The target is human prostaglandin E synthase 2, specifically its glutaredoxin domain.

Target sequence: SAAQLSLSSRLQLTLYQYKTCPFCSKVRAFLDFHALPYQVVEVNPVRRAEIKFSSYRKVPILVAQEGESSQQLNDSSVIISALKTYLVSGQPLEEIITYYPAMK

Starting binder sequence: MNKKLEKAFELFFGEEEGDEPPLDALIAYVIFKTAGGKKYLKEAEKLYKKYKKKIEEKYSKESIEKIKKFAKKIAKKIANS

Co-folded model of the target and the binder:
């Protein structure tokens, strides 16, 4: 819808992943289905230098920039649920993530 | 009200999105229980019953209550728009 397209254009998404990981595939499928543009960073499974910034050491990790705000979403279930909530409510992701459990 | 509630239903229960994470089942149930609509509540309750055990196994009671509070906030915004 036009409203969904407006909300999706506000987000700059970067997905840190292993291409072969099923949980990462679920996130990609969700993003593709809803036409949410995203960049992919493939994580080296041995070095994992690409996620050195993160205390959460698993994939998928989605980093979402919305205006001047940057939010890290960890775990495929949290990523998908938070994005669905964003799309239905129009609330800033910064606010939405405060209600979700912290994943290490 | 019907438009935003219908959009929420489409997002949580669309055929292409039928493989839902357990957390979505809880959120959808609370949204539709709070915002009303017997049609949508029946489907949300069915899905929640299916995943209730997995949700309780994965998330603490504190986390579940926090998510319920959030879902109620969203439902009220949908009802008031």
């Amino acid at each position: 819808s036009a409203a969904q397209l407006s909300l999706s254009s506000r987000l700059q998404l970067t997905l840190y992943q292993y291409k072969t990981c099923p949980f990462c595939s679920k996130v990609r499928a969700f993003l593709d289905f809803h036409a949410l543009p995203y960049q992919v960073v493939e994580v080296n499974p041995v070095r994992r230098a690409e996620i050195k910034f993160s205390s959460y050491r698993k994939v998928p990790i989605l980093v979402a920039q919305e205006g001047e705000s940057s939010q890290q979403l960890n775990d495929s279930s949290v990523i998908i649920s938070a994005l669905k909530t964003y799309l239905v409510s129009g609330q800033p992701l910064e606010e939405i993530i405060t209600y979700y459990p912290a994943m290490k | 009200m019907n438009k935003k509630l219908e959009k929420a239903f489409e997002l949580f229960f669309g055929e292409e999105e039928g493989d839902e994470p357990p957390l979505d089942a809880l959120i959808a149930y609370v949204i539709f229980k709070t915002a009303g609509g017997k049609k949508y509540l029946k489907e949300a309750e069915k899905l929640y019953k299916k995943y209730k055990k997995k949700i309780e196994e994965k998330y603490s009671k504190e986390s579940i209550e926090k998510i319920k509070k959030f879902a109620k906030k969203i439902a009220k915004k949908i009802a008031n728009s």

Every structure and binding effect here is predicted by computation, not measured.

## Design 1: positions 63 and 67

We change the binder's S to W at position 63 and I to W at position 67, both in helix 4. Predicted binding is about the same. Neither version can be placed reliably on the target, so there are no contacts to interpret. The starting binder remains our reference, the best design so far.

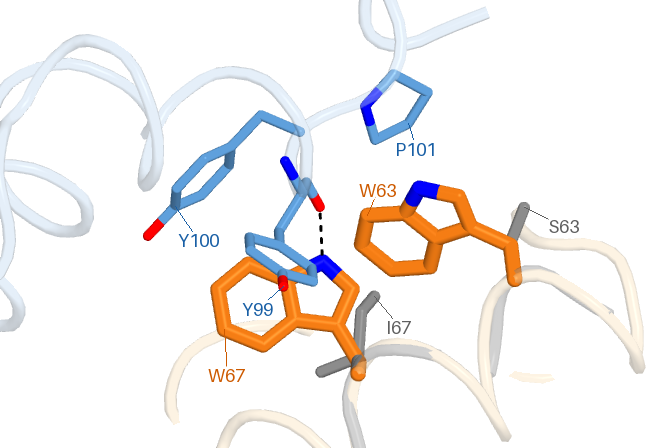
S to W at position 63 and I to W at position 67, with old side chains (gray) overlaid on the new pose, new ones in orange, and target Y99, Y100 and P101 in blue. Throughout, dashed lines are the polar contacts of just the one model drawn; the text follows the consensus of the predictions, so the two can differ.

## Design 2: positions 20 and 73

With E to D at loop position 20 and K to Y at position 73 in helix 4, predicted binding is probably weaker. The placement is still too uncertain to tell us why, and we keep neither substitution.

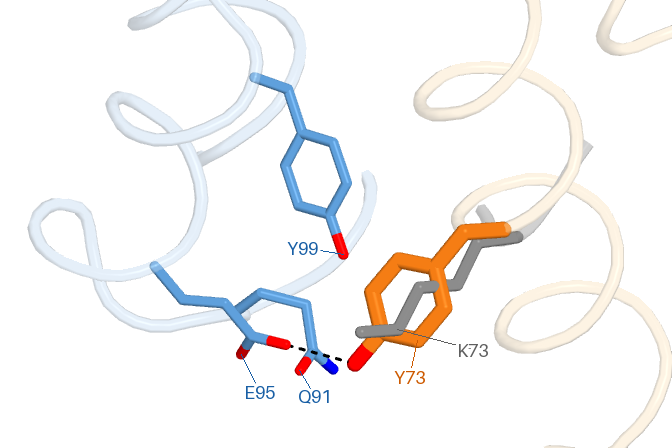
K to Y at position 73, with target Q91, E95 and Y99.

## Design 3: position 11

Now we change L to I at position 11, in helix 1, and the modelled interface improves. A credible pose emerges, with binder I11 against target H34, K84, L87 and V88. Isoleucine matches leucine in size but branches nearer the backbone, so shape may be what matters on this patch. This becomes the reference.

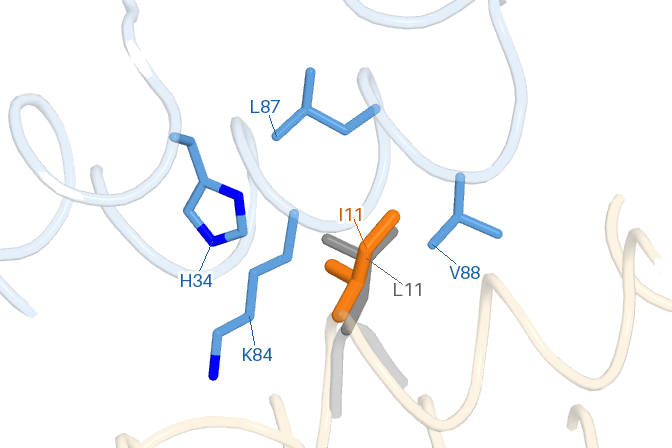
L to I at position 11, with target H34, K84, L87 and V88.

## Design 4: positions 12 and 66

Next come F to Y at position 12 in helix 1 and K to R at position 66 in helix 4. This design is predicted to bind more tightly.

The ring at 12 still lies against target K84 and V88, but tyrosine, with its added hydroxyl, also hydrogen-bonds to T85, and a backbone hydrogen bond to K84 appears. Position 66 trades a hydrogen bond to the target's T98 backbone for contact with Y99. Either substitution could be responsible, and both carry forward.

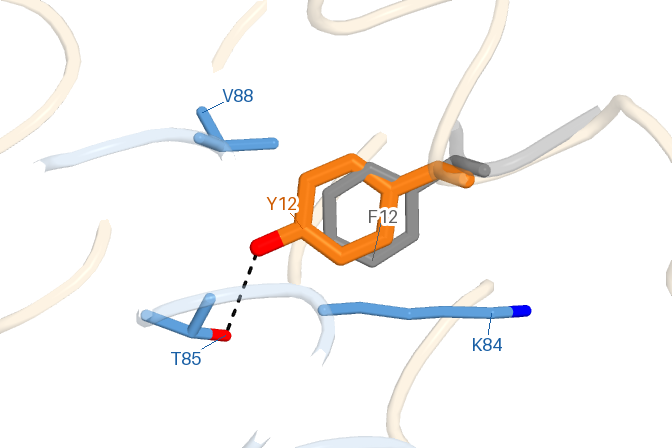
F to Y at position 12, with target K84, T85 and V88.

## Design 5: positions 67 and 70

In helix 4, we try I to L at position 67 and F to L at position 70. We expect a stronger binder, and both enter the reference.

Binder I67 only grazes target Y99 and P101, whereas L67 rests against Y99 and Y100. The smaller L70 keeps target T85 and Y99 but gives up I96, while binder L23 gains target S81. Together, the leucines may let the helices seat better.

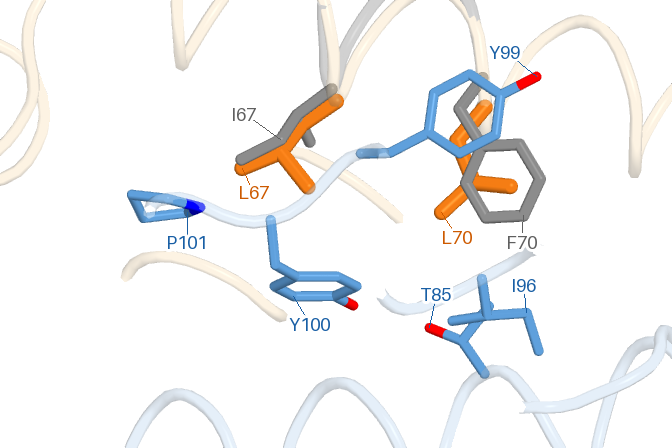
I to L at position 67 and F to L at position 70, with target T85, I96, Y99, Y100 and P101.

## Design 6: positions 11 and 67

With I to L at position 11 and L to I at position 67, the modelled interface deteriorates. Binder L11 gains a backbone hydrogen bond to target K84 but loses packing against H34 and K84, and position 67 loses target Y99. New polar contacts elsewhere apparently cannot compensate. The reference stands.

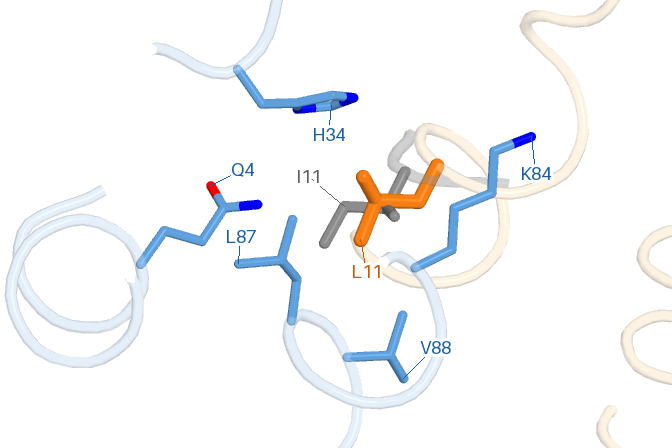
I to L at position 11, with target H34, K84, L87 and V88.

## Design 7: positions 12 and 58

We try Y to I at position 12 and K to Y at position 58, in helix 3. Predicted binding is far weaker, and we drop both.

The pose shifts: binder I12 meets target A29, F30 and I80 instead of K84, T85 and V88. Position 58 loses only a glancing contact with target S77. This suggests that the binder's Y12 helps hold helix 1 in place.

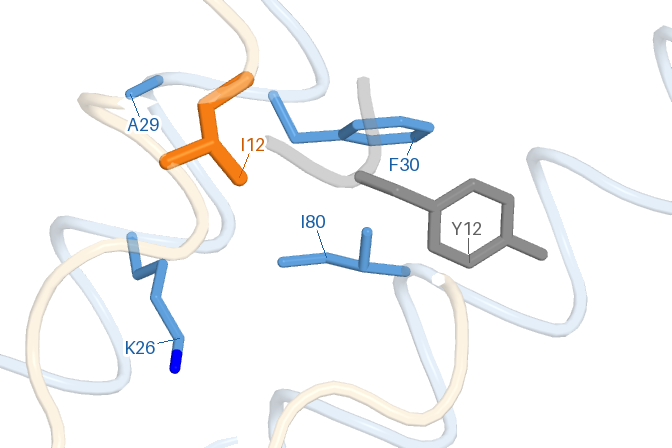
Y to I at position 12, with the old binder overlaid on the new pose beside target A29, F30 and I80.

## Design 8: positions 7 and 11

Within helix 1, we change K to N at position 7 and I to F at position 11. This is expected to be a much weaker binder. Neither new residue holds on to the target, position 7's hydrogen bonds to target S1 and Q4 disappear, and binder Y12 loses its bond to target T85. Asparagine may simply be too short. The reference stays.

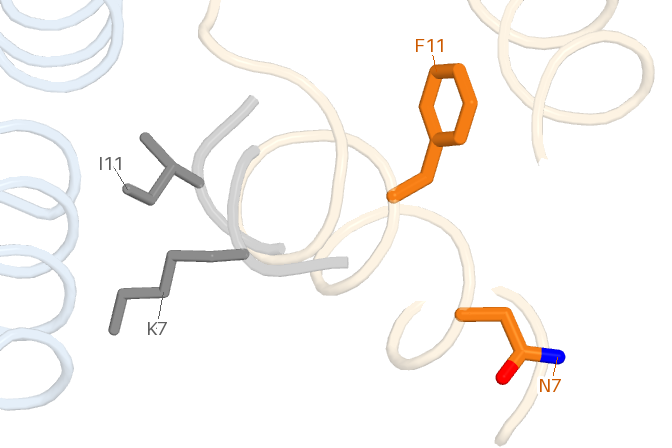
K to N at position 7 and I to F at position 11, with the old binder overlaid on the new pose.

## Design 9: positions 24 and 67

Changing D to W at position 24, in helix 2, and L to V at position 67 leaves predicted binding essentially unchanged. Tryptophan gives up a salt bridge with target K84 but lies against both S81 and K84. The shorter valine only brushes target Y99 and Y100. Gains and losses may cancel, and we keep the reference.

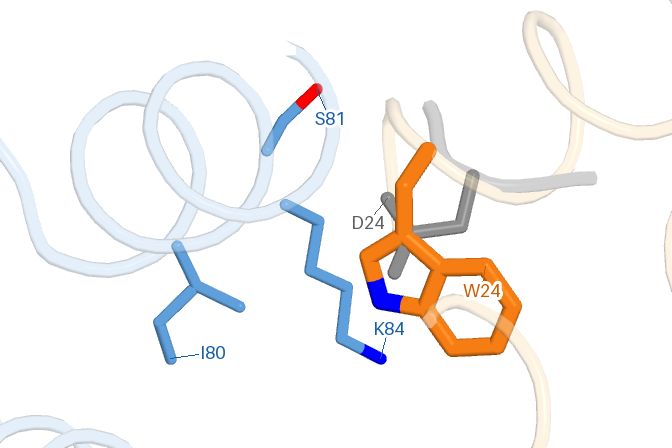
D to W at position 24, with target I80, S81 and K84.

## Design 10: positions 11 and 70

Here we pair I to F at position 11 with L to I at position 70. The modelled interface deteriorates sharply, so neither is kept.

This time binder F11 does reach target Q4, H34, L87 and V88. However, position 70 loses target T85, and binder A8 and L23 lose target V88 and S81, respectively. The bulky ring may disturb neighbouring packing, though the contacts do not fully explain so large a drop.

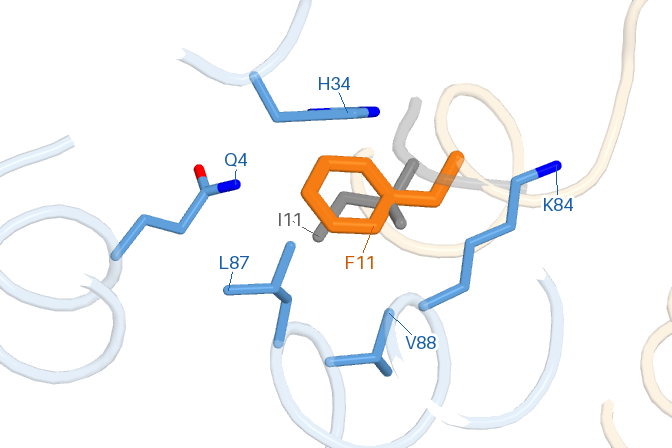
I to F at position 11, with target Q4, H34, K84, L87 and V88.

## Design 11: positions 8 and 73

With A to Y at position 8 in helix 1 and K to Y at position 73, the design is predicted to bind far more weakly.

Binder Y8 touches target Q4 and V88, but binder I11 loses target L87 and V88, which suggests crowding. Position 73 exchanges its salt bridge with target E95 for packing and a hydrogen bond at Q91. We discard both substitutions.

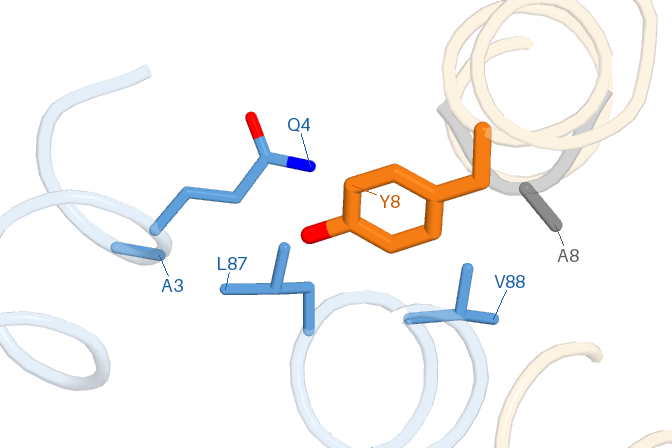
A to Y at position 8, with target A3, Q4, L87 and V88.

## Design 12: positions 7 and 72

We now change K to R at position 7 and K to E at position 72, in helix 4. The modelled interface improves slightly, and both carry forward. Arginine preserves the hydrogen bonds to target S1 and Q4 and adds packing against Q4. Position 72 has no lasting target contact in either form, so any contribution there would be indirect.

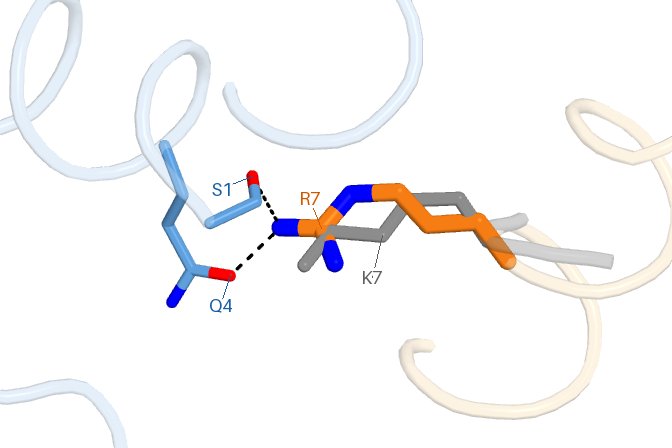
K to R at position 7, with target S1 and Q4.

## Design 13: positions 22 and 69

We combine P to G at position 22 in helix 2 with K to E at position 69 in helix 4. The result is predicted to bind more tightly and becomes the reference.

Unlike the lysine, binder E69 leans against target Y99. Glycine loses proline's faint contact with target S77 but may free the backbone. Meanwhile, binder L23 loses target Y100 and binder L67 loses target Y99, so contacts alone do not explain the gain.

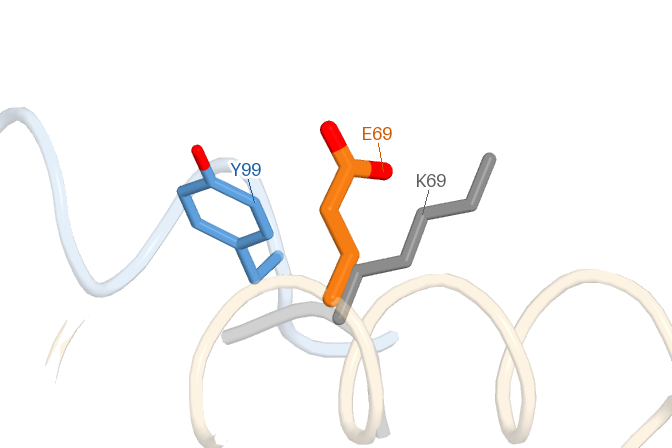
K to E at position 69, with target Y99.

## Design 14: positions 20 and 74

With E to H at position 20 and I to S at position 74, in helix 4, we expect a far weaker binder. In the reference, binder E20 touches target S77 and binder I74 touches target S89. Now there is no reliable placement at all. Losing the loop's negative charge or the helix's hydrophobic bulk could be responsible, and we keep neither substitution.

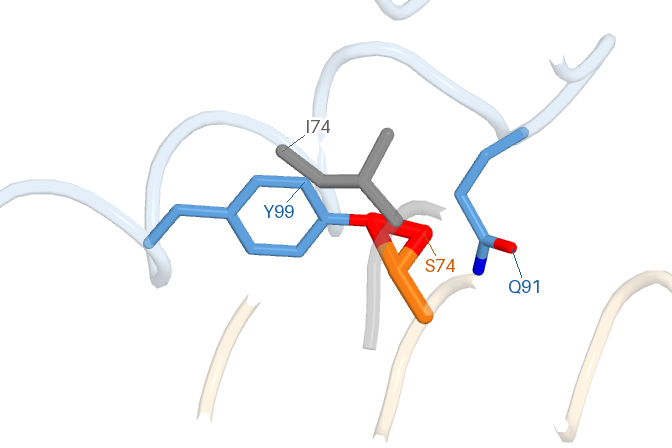
I to S at position 74, with the old binder overlaid on the new pose beside target Q91 and Y99.

## What the predictions favor

Design 13 is the best overall, with a confidently modelled interface and far tighter predicted binding than the start.

Its sequence: MNKKLERAFEIYFGEEEGDEPGLDALIAYVIFKTAGGKKYLKEAEKLYKKYKKKIEEKYSKESIERLKELAEKIAKKIANS

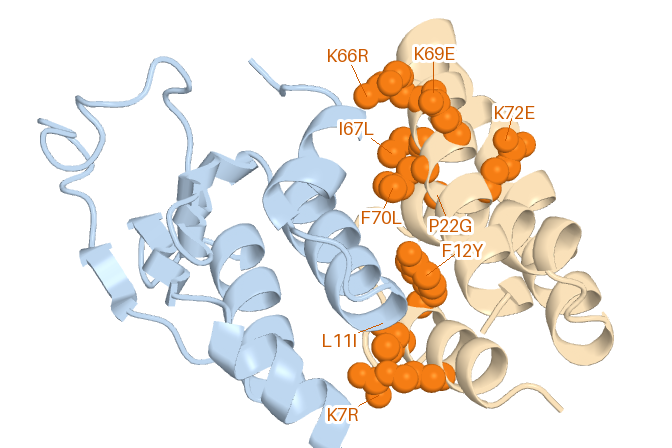
The final complex, with the target in pale blue, the binder in pale orange and side chains that differ from the start as orange spheres.

On binder helix 1, the predictions favor a close fit to the target's K84, T85, L87 and V88 patch. That means isoleucine at 11, the only substitution tested alone, with a hydrogen-bonding tyrosine at 12 and a small residue at 8. A long hydrogen-bond donor at 7 reaches target Q4.

On binder helix 4, they favor leucines at 67 and 70 against target Y100 and Y99, with arginine at 66 and glutamate at 69 also meeting Y99. The best design retains a positive charge at 73 for target E95 and hydrophobic bulk at 74. Between these helices, binder D19 hydrogen-bonds to target S76 and S77, while binder D24 makes an apparently replaceable salt bridge with target K84.

The predictions argue against aromatic bulk at 8, 11 or 73, removing the ring at 12, isoleucine at 70, and short polar residues at 7 or 74. Each of these cautions comes from paired substitutions, so individual blame remains an inference.